The target is a DUF222 domain-containing protein from Gordonia, and the sequence used here may cover just one domain of it.

Target sequence: MIAPNTSREAAMRHRIDTMPGLSLVVDALDVSDIPRCLVLIAIACADVSGIGAEPDVADAFDQWRTGGRISESTMTALERRGSRAELEAGDPRLDRATRDIAFRRARALACLRFACVTGADESQLMLREVLRESAYEAAHAITTAGVVGVVRSFAVSDPG

The site of interest is mostly helical. One stretch of the target displays the nonpolar L40, I43, A44 and V48 alongside the charged R36 and D47, with F61 and R65 nearby. Another runs from I142 through V150 to F154, then trails into a loop ending in D158, P159 and G160.

The starting design was a minibinder of 63 residues: MTLDERIEKFVDEYSKKNYSEEEKEEILDFAKKKAKKVESYADLTDEDILRLVVFIVKIKFPR

Folding the sequences together gives this model.
């Protein structure tokens, strides 16, 4: 006897489903394009958020470009940087503009981490879930429309 | 077509609805500079660079 529908319904609901058109585009992307799409999302978020020149972020891009992998120490540094940005985003002692900047930085760092941990051997289901998580974070950093635009560029050479 | 030519074609199409010729030149300059910048982030194909430029232009100069 298969598990009740509650588990299936929970697995089918992802928070990107609340964002107009995002889940449809993400779930339609061919699995073979997901690793490249994750990289492009991370670059776009890093560039727009202005974090690309930060020491740990620049190191991550350099390692990625030269070796295709990010060292564990650099990944740890990115995680620490992201956690600090999240604390700043929620800090009531900071003004709203500062919290908003920290919030976008935290989202961009999450996208970078998602792109860096995805290996070539990941299952199709895992790659899809990572893309969903990355798309959610990116939508908060660069807008839903921006993320849809990047993902659509892989799936359609002729715009509809 | 070269990457520069593809960027020029994109900007021409993107700007003709709601942007003046002066704004078109601003968008084109931004797009070409951005192409060089994003190229430095990773080992990217011309297609990937174009995708990023299109995306970033649409964020900077929205419709």
């Amino acid at each position: 006897m298969i598990a009740p529908n509650t588990s299936r319904e929970a697995a089918m609901r992802h928070r990107i489903d609340t964002m107009p058109g995002l889940s449809l585009v993400v779930d339609a992307l061919d699995v073979s394009d997901i690793p490249r799409c994750l990289v492009l999302i991370a670059i776009a978020c890093a560039d727009v958020s202005g974090i690309g020149a930060e020491p740990d972020v620049a190191d991550a891009f350099d390692q990625w470009r030269t070796g295709g992998r990010i060292s564990e120490s650099t990944m740890t540094a990115l995680e620490r940087r992201g956690s600090r940005a999240e604390l700043e985003a929620g800090d009531p002692r900071l003004d709203r503009a500062t919290r908003d900047i920290a919030f976008r930085r935290a989202r961009a760092l999450a996208c970078l981490r998602f792109a860096c941990v995805t290996g070539a051997d990941e299952s199709q289901l895992m790659l899809r879930e990572v893309l969903r998580e990355s798309a959610y974070e990116a939508a908060h950093a660069i807008t839903t429309a921006g993320v849809v635009g990047v993902v659509r560029s892989f799936a359609v050479s002729d715009p509809g | 077509m070269t990457l520069d030519e593809r960027i020029e074609k994109f900007v021409d199409e993107y700007s003709k609805k709601n942007y003046s010729e002066e704004e078109k030149e601003e968008i084109l300059d931004f797009a070409k500079k951005k192409a060089k910048k994003v190229e430095s982030y990773a080992d990217l194909t011309d297609e990937d660079i174009l995708r990023l430029v299109v995306f970033i232009v649409k964020i900077k100069f929205p419709r």

Every effect on binding described here, like every structure, was predicted by computer and not measured. A script chose the mutations, and each trial applied them to the working design, meaning the best one up to that point. At the outset, the model could not place the binder on the target with any confidence.

Trial 1 made two conservative mutations in the binder's third helix, L52M and I56V, at positions with no established target contacts. Predicted affinity was lower. A more flexible side chain at one position and a smaller one at the other left the placement uncertain, so no contact explains the drop.

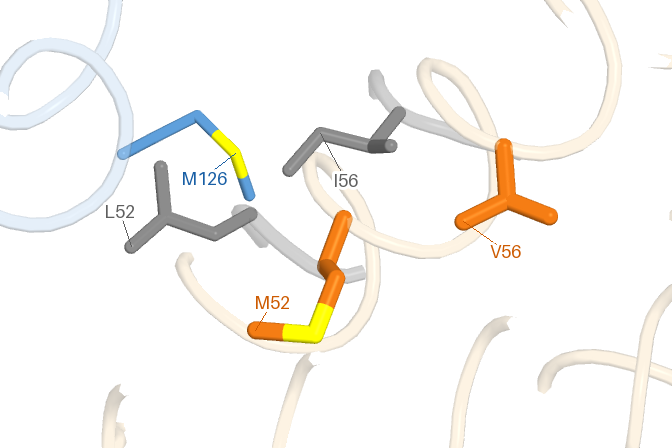
L52M and I56V near target M126, with the old binder laid onto the new pose, old side chains in gray, new ones in orange and target residues in blue. Here and below, any dashes link polar atoms that lie close in one sampled model; the description keeps to bonds found in a majority of the models.

Trial 2 enlarged an aromatic ring in the second helix with Y41W and removed a positive charge from the third with R51I. Neither original residue had a known partner. This pair lowered predicted affinity, and the added hydrophobic surface brought no definite way of docking.

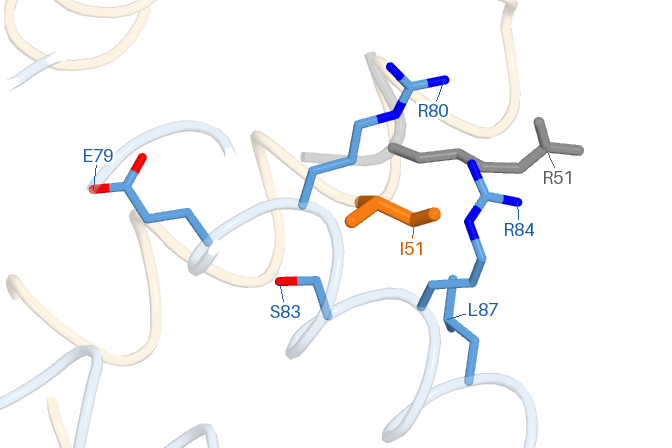
R51I with target E79, R80, S83, R84 and L87, the old binder laid onto the new pose.

In trial 3, D48N neutralized an acid in the third helix while R51K exchanged one base for another, again with no reliable contacts to go on. The variant had lower predicted affinity than the start. Its position on the target was also unresolved, leaving the cause open.

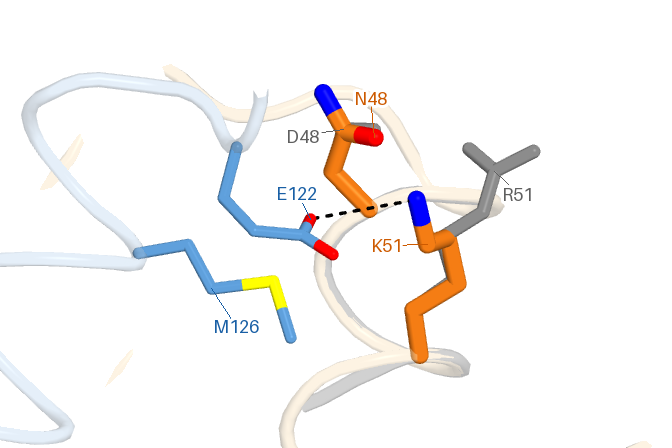
R51K and D48N near target E122 and M126, with the old binder superimposed on the new pose.

Trial 4 cut the binder's tyrosine back to a methyl group with Y41A and replaced its arginine with a neutral amide through R51Q. What the old side chains touched was still unknown. Predicted affinity came out lower, without a trustworthy complex to show why.

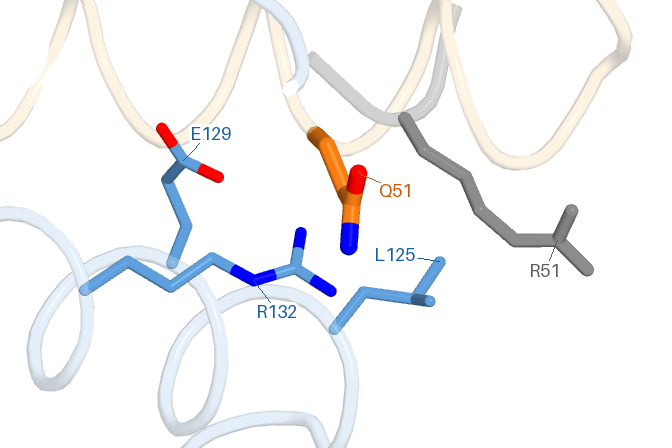
R51Q beside target L125, E129 and R132, with the old binder fitted onto the new pose.

Trial 5 changed two residues a turn apart in the third helix, neither yet assigned a partner: R51V introduced a small hydrophobic group and F55H a more polar ring. Predicted affinity was lower and the docking stayed ambiguous. The starting sequence remained the working design.

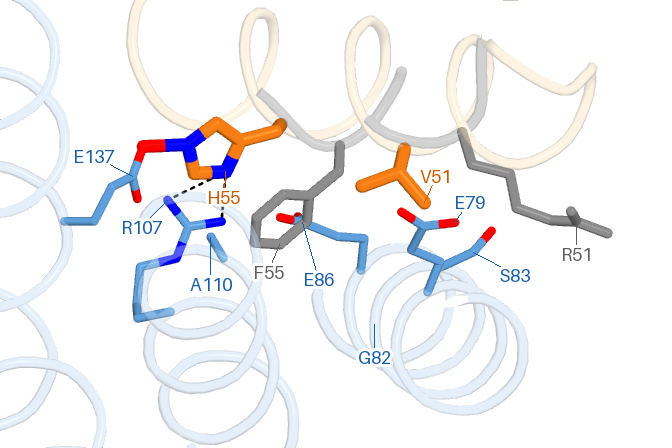
F55H and R51V among target residues including E79, S83, E86, R107 and E137, the old binder laid onto the new pose.

Trial 6 replaced two hydrophobic residues late in the third helix, both without defined contacts, through F55P and I59H. Predicted affinity was higher, and the binder now took up a credible position. Its P55 rested against target V150, and its H59 against target V48.

Proline usually strains the middle of a helix, although its ring does offer a small nonpolar surface. Histidine can lay its ring against a valine while leaving its polar edge to water. Either could have helped, and this trial cannot separate them. Both mutations passed into the working design.

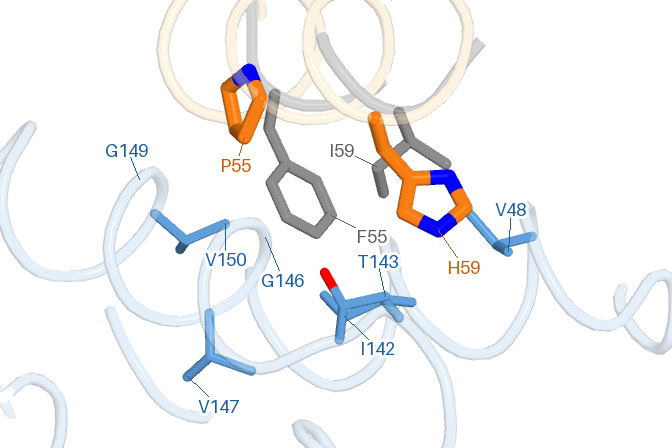
F55P and I59H with target residues including V48, I142, G146 and V150.

Trial 7 combined L52M with I56G. In the working design, L52 nestled among target L40, I43 and A44, while the binder's I56 met target V48. Predicted affinity was much lower, and the binder no longer had a dependable placement. Glycine removes a side chain and tends to loosen helices, while methionine may fill the leucine's space less snugly, so both are plausible causes.

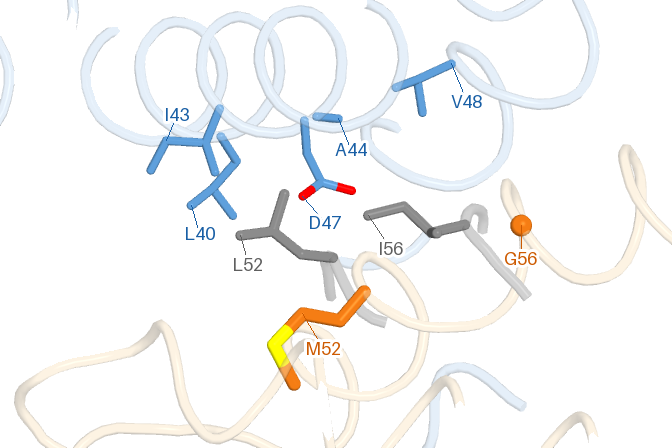
L52M and I56G facing target L40, I43, A44, D47 and V48, with the variant laid onto the earlier design's pose.

Trial 8 paired T45Q, at a binder loop residue that only grazed target R36, with L52W, at the leucine facing target L40, I43 and A44. The result was far lower predicted affinity and no clear docking. Tryptophan may be too bulky for a position so close to the target helix, though the loop mutation could also have contributed.

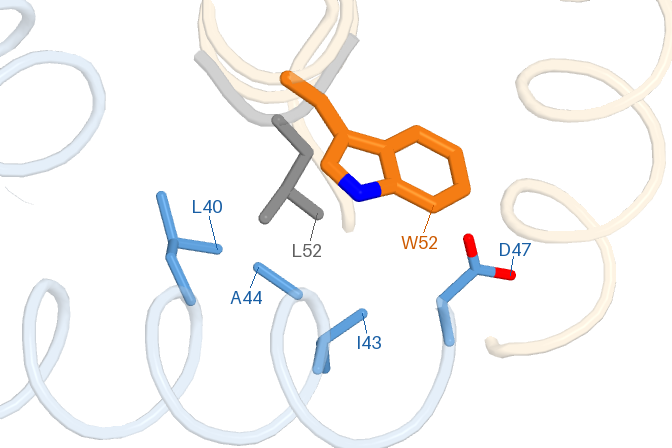
L52W against target L40, I43, A44 and D47, with the variant placed in the earlier pose.

Trial 9 tried L52M at that same hydrophobic contact, now with A42V at a loop alanine that brushed target I43 and R65. Predicted affinity fell steeply, and the model lost its confidence in the complex. Every pairing that included L52M had now fared poorly. That suggests the branched shape of leucine matters, although methionine was never tested alone.

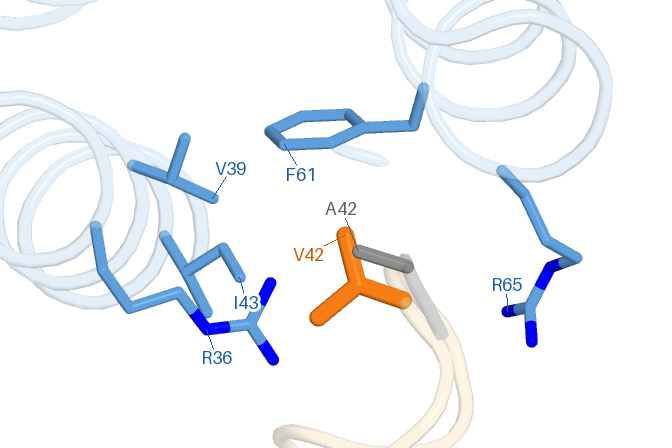
A42V with target R36, V39, I43, F61 and R65.

Trial 10 introduced Y41Q and D43N. The binder's Y41 lay against target I43, D47, G52 and F61 and formed a hydrogen bond to that aspartate, whereas its loop residue D43 just reached target R65. Predicted affinity was much lower, and no new contacts could be assigned reliably. Losing the ring seems the likelier cause, since glutamine can form hydrogen bonds but offers no broad, flat face for packing.

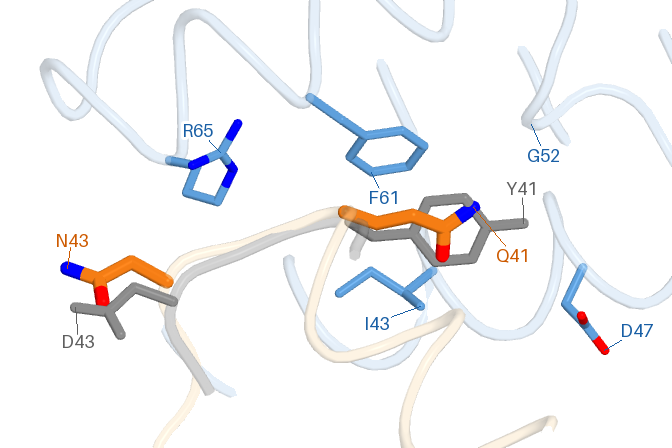
Y41Q and D43N beside target I43, D47, G52, F61 and R65.

In trial 11 the mutations were S40W and V54M. The binder's S40, in the second helix, made a backbone hydrogen bond with target R65, and its V54 had no consistent partner. Predicted affinity was lower. The tryptophan only skimmed target R65, the hydrogen bond was gone, and the methionine found no lasting contact. The extra bulk apparently gave little in return for the lost bond.

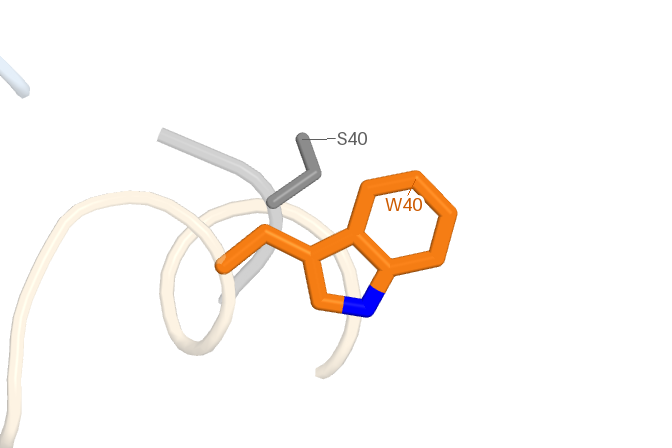
S40W on the binder, with no target residue near enough to be drawn.

Trial 12 made D48V and L50R in the third helix. The binder's D48 formed a salt bridge with target R36 and leaned on target L40, while its L50 lightly touched target P159. Predicted affinity dropped sharply, and the binder's position became uncertain. Valine cannot pair with arginine, and adding a positive charge nearby may have made the approach to target R36 less favorable still.

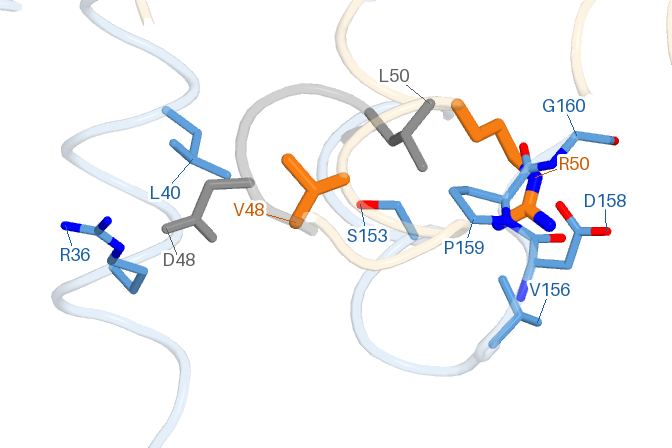
D48V and L50R with target residues including R36, L40, D158 and P159, the variant laid onto the earlier pose.

Trial 13 revisited those contacts with target R36, L40 and P159, this time using D48S and L50R. Once more, predicted affinity was far lower, with no settled complex. A small polar residue at binder position 48 did not rescue the pair. This fits a need for the salt bridge, but the arginine shared by both trials could equally be responsible.

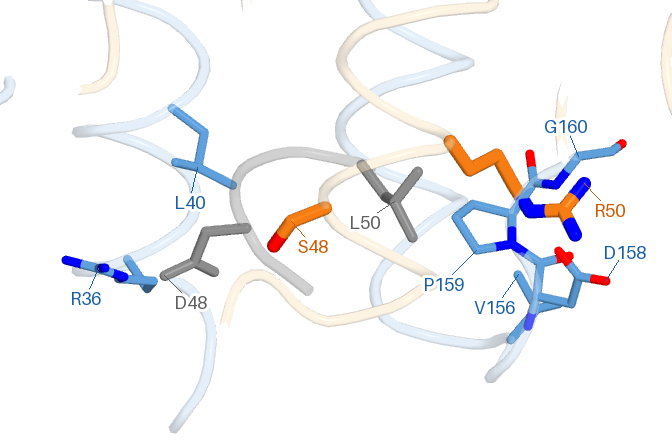
L50R and D48S near target R36, L40, V156, D158, P159 and G160, with the variant superimposed on the earlier pose.

Trial 14 brought together K37R, at a second-helix lysine bridged to target D47, and A42I, at the alanine in glancing contact with target I43 and R65. Predicted affinity went down.

The arginine kept the salt bridge and the isoleucine packed against target V39 and I43, but the whole binder shifted. Its E39 gained a backbone hydrogen bond to target R65, and its D43 gained packing and a salt bridge there. Meanwhile, binder K34 lost both its packing and its salt bridge with target D47, and binder D48 came away from target L40. The new contacts seem not to have made up for those they displaced.

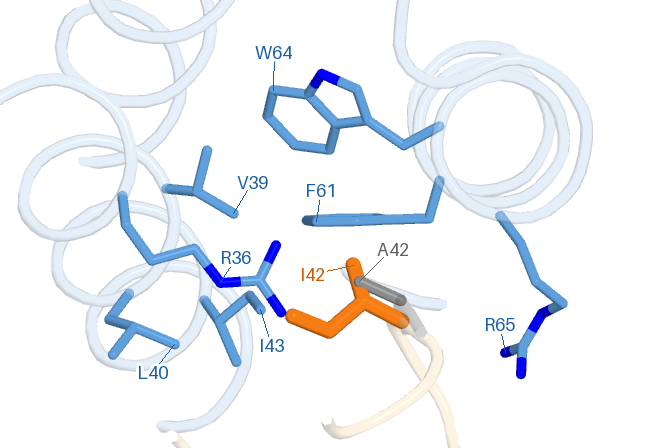
A42I among target R36, V39, L40, I43, F61, W64 and R65.

Trial 15 tested Y41K, at the ring lying against target I43, D47, G52 and F61, together with L50Q, at the fringe contact with target P159. Predicted affinity was much lower, and the variant could not be placed reliably. Lysine might in principle pair with target D47, but as with glutamine, a flexible polar chain was probably a poor substitute for the ring.

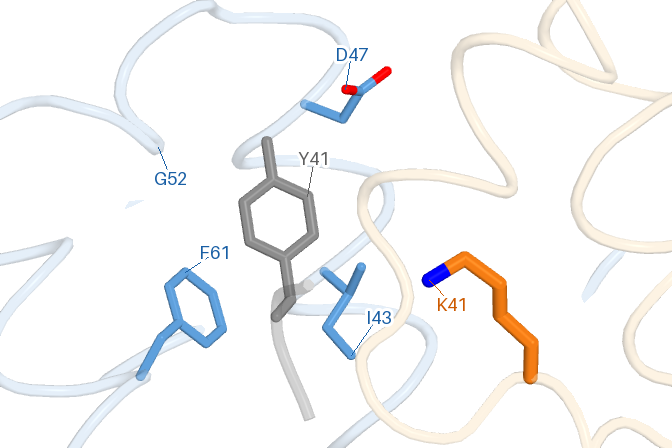
Y41K with target I43, D47, G52 and F61, the variant fitted onto the earlier pose.

Trial 16 put glutamate at two binder positions: D48E lengthened the acid that met target R36 and L40, and P55E replaced the proline on target V150. A large fall in predicted affinity followed, along with the loss of a defined pose. A charge against valine is likely to be costly because it sheds water without gaining a partner. The longer acid at position 48 may also have misaligned the salt bridge.

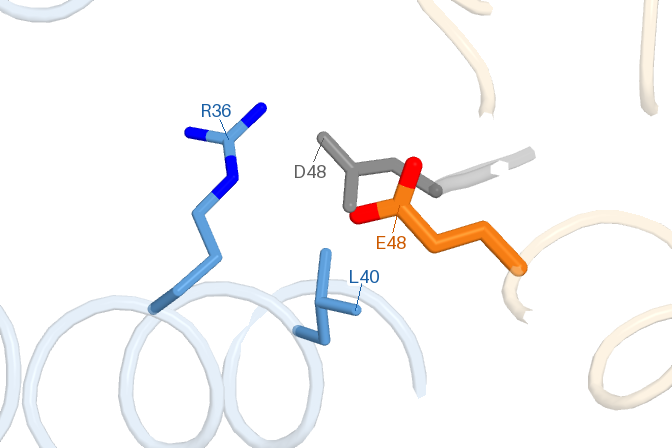
D48E next to target R36 and L40, with the variant laid onto the earlier pose.

Trial 17 combined L44I, at a loop leucine in faint contact with target L40 and I43, with P55F, which returned the residue on target V150 to its original identity. Predicted affinity was much higher. The binder's I44 now packed on target I43, while its F55 reached target A44, V48, I142, G146 and V150. Binder Y41 also gained contact with target A46 and gave up its hydrogen bond to target D47.

The phenylalanine spanned both helical stretches of the site, and removing proline probably steadied the binder's own helix. That is an appealing explanation, but the share due to L44I is unknown. The starting design also had F55 and lacked a clear pose, so the ring alone was not enough. Both mutations were carried forward, joining H59 in the working design.

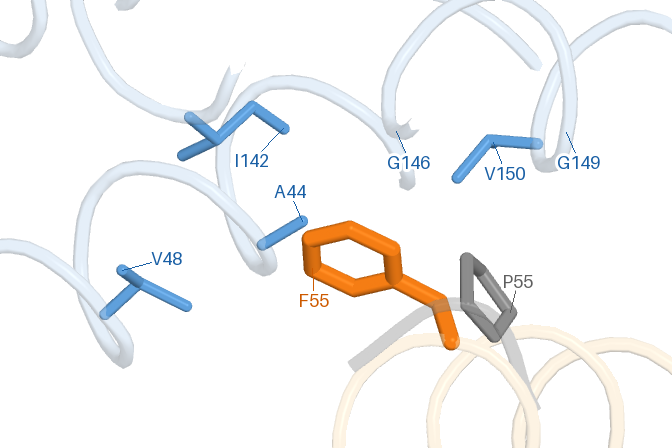
P55F with target A44, V48, I142, G146, G149 and V150.

Trial 18 replaced neighboring binder acids through E47A and D48Y. The first had rested on target P159, and the second had paired with target R36 while touching target L40. Predicted affinity was far lower, and the docking became doubtful. As in the other changes to position 48 since a pose emerged, disturbing the salt bridge is a likely factor, here compounded by a bulky ring and a shortened neighbor.

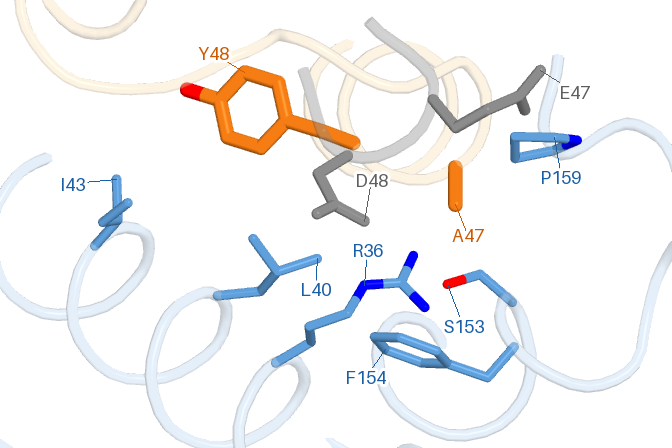
D48Y and E47A near target R36, L40, I43, S153, F154 and P159, with the variant placed in the earlier pose.

Trial 19 made K34L and Y41F in the second helix. The binder's K34 lay along target D47 and formed a salt bridge with it, and its Y41 touched target I43, A46, G52 and F61. Predicted affinity was much lower, with no reliable arrangement to inspect. Since phenylalanine keeps the ring and the tyrosine's hydrogen bond was already gone, the lost charge pair is the more obvious suspect. A role for the hydroxyl cannot be excluded.

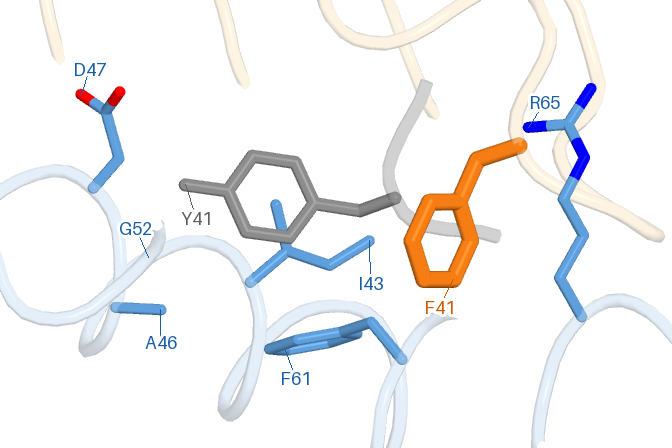
Y41F beside target I43, A46, D47, G52, F61 and R65, the variant laid onto the earlier pose.

The best design overall came from trial 17, with a confidently modelled interface and much higher predicted affinity than the start. Because position 55 went to proline and back, it differed from the starting design only by L44I and I59H.

Final sequence: MTLDERIEKFVDEYSKKNYSEEEKEEILDFAKKKAKKVESYADITDEDILRLVVFIVKHKFPR

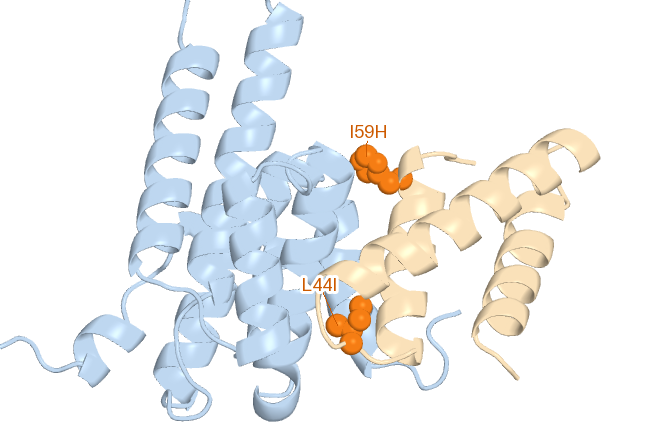
The whole final complex, with the target in pale blue, the binder in pale orange and side chains that differ from the start as orange spheres.

For this target, the predictions favor a hydrophobic center with well-matched shapes. That means a binder phenylalanine at 55 spanning target A44, V48, I142, G146 and V150, a leucine at 52 against target L40, I43 and A44, and a tyrosine at 41 beside target I43, A46, G52 and F61. Binder V38 and I44 add cover to target I43, while binder I56 meets target D47 and binder H59 meets target V48.

Around that center, they favor complementary charges: binder D48 with target R36, binder K34 with target D47, and binder R6 with target D158. The binder's R51 hydrogen-bonds to target S153 and packs against target L40, F154 and P159, despite lying near the like charge of target R36. Binder E47 and L50 rest on the target's terminal loop.

Because mutations came in pairs, the warnings about single positions are inferences. The predictions weigh against giving up the charge pairs at binder positions 34 and 48, trading the ring at 41 for a flexible polar chain, or putting methionine or tryptophan at 52, an acid at 55 or glycine at 56. They also discourage extra bulk at 40 and 42, where larger side chains came with the loss of existing contacts.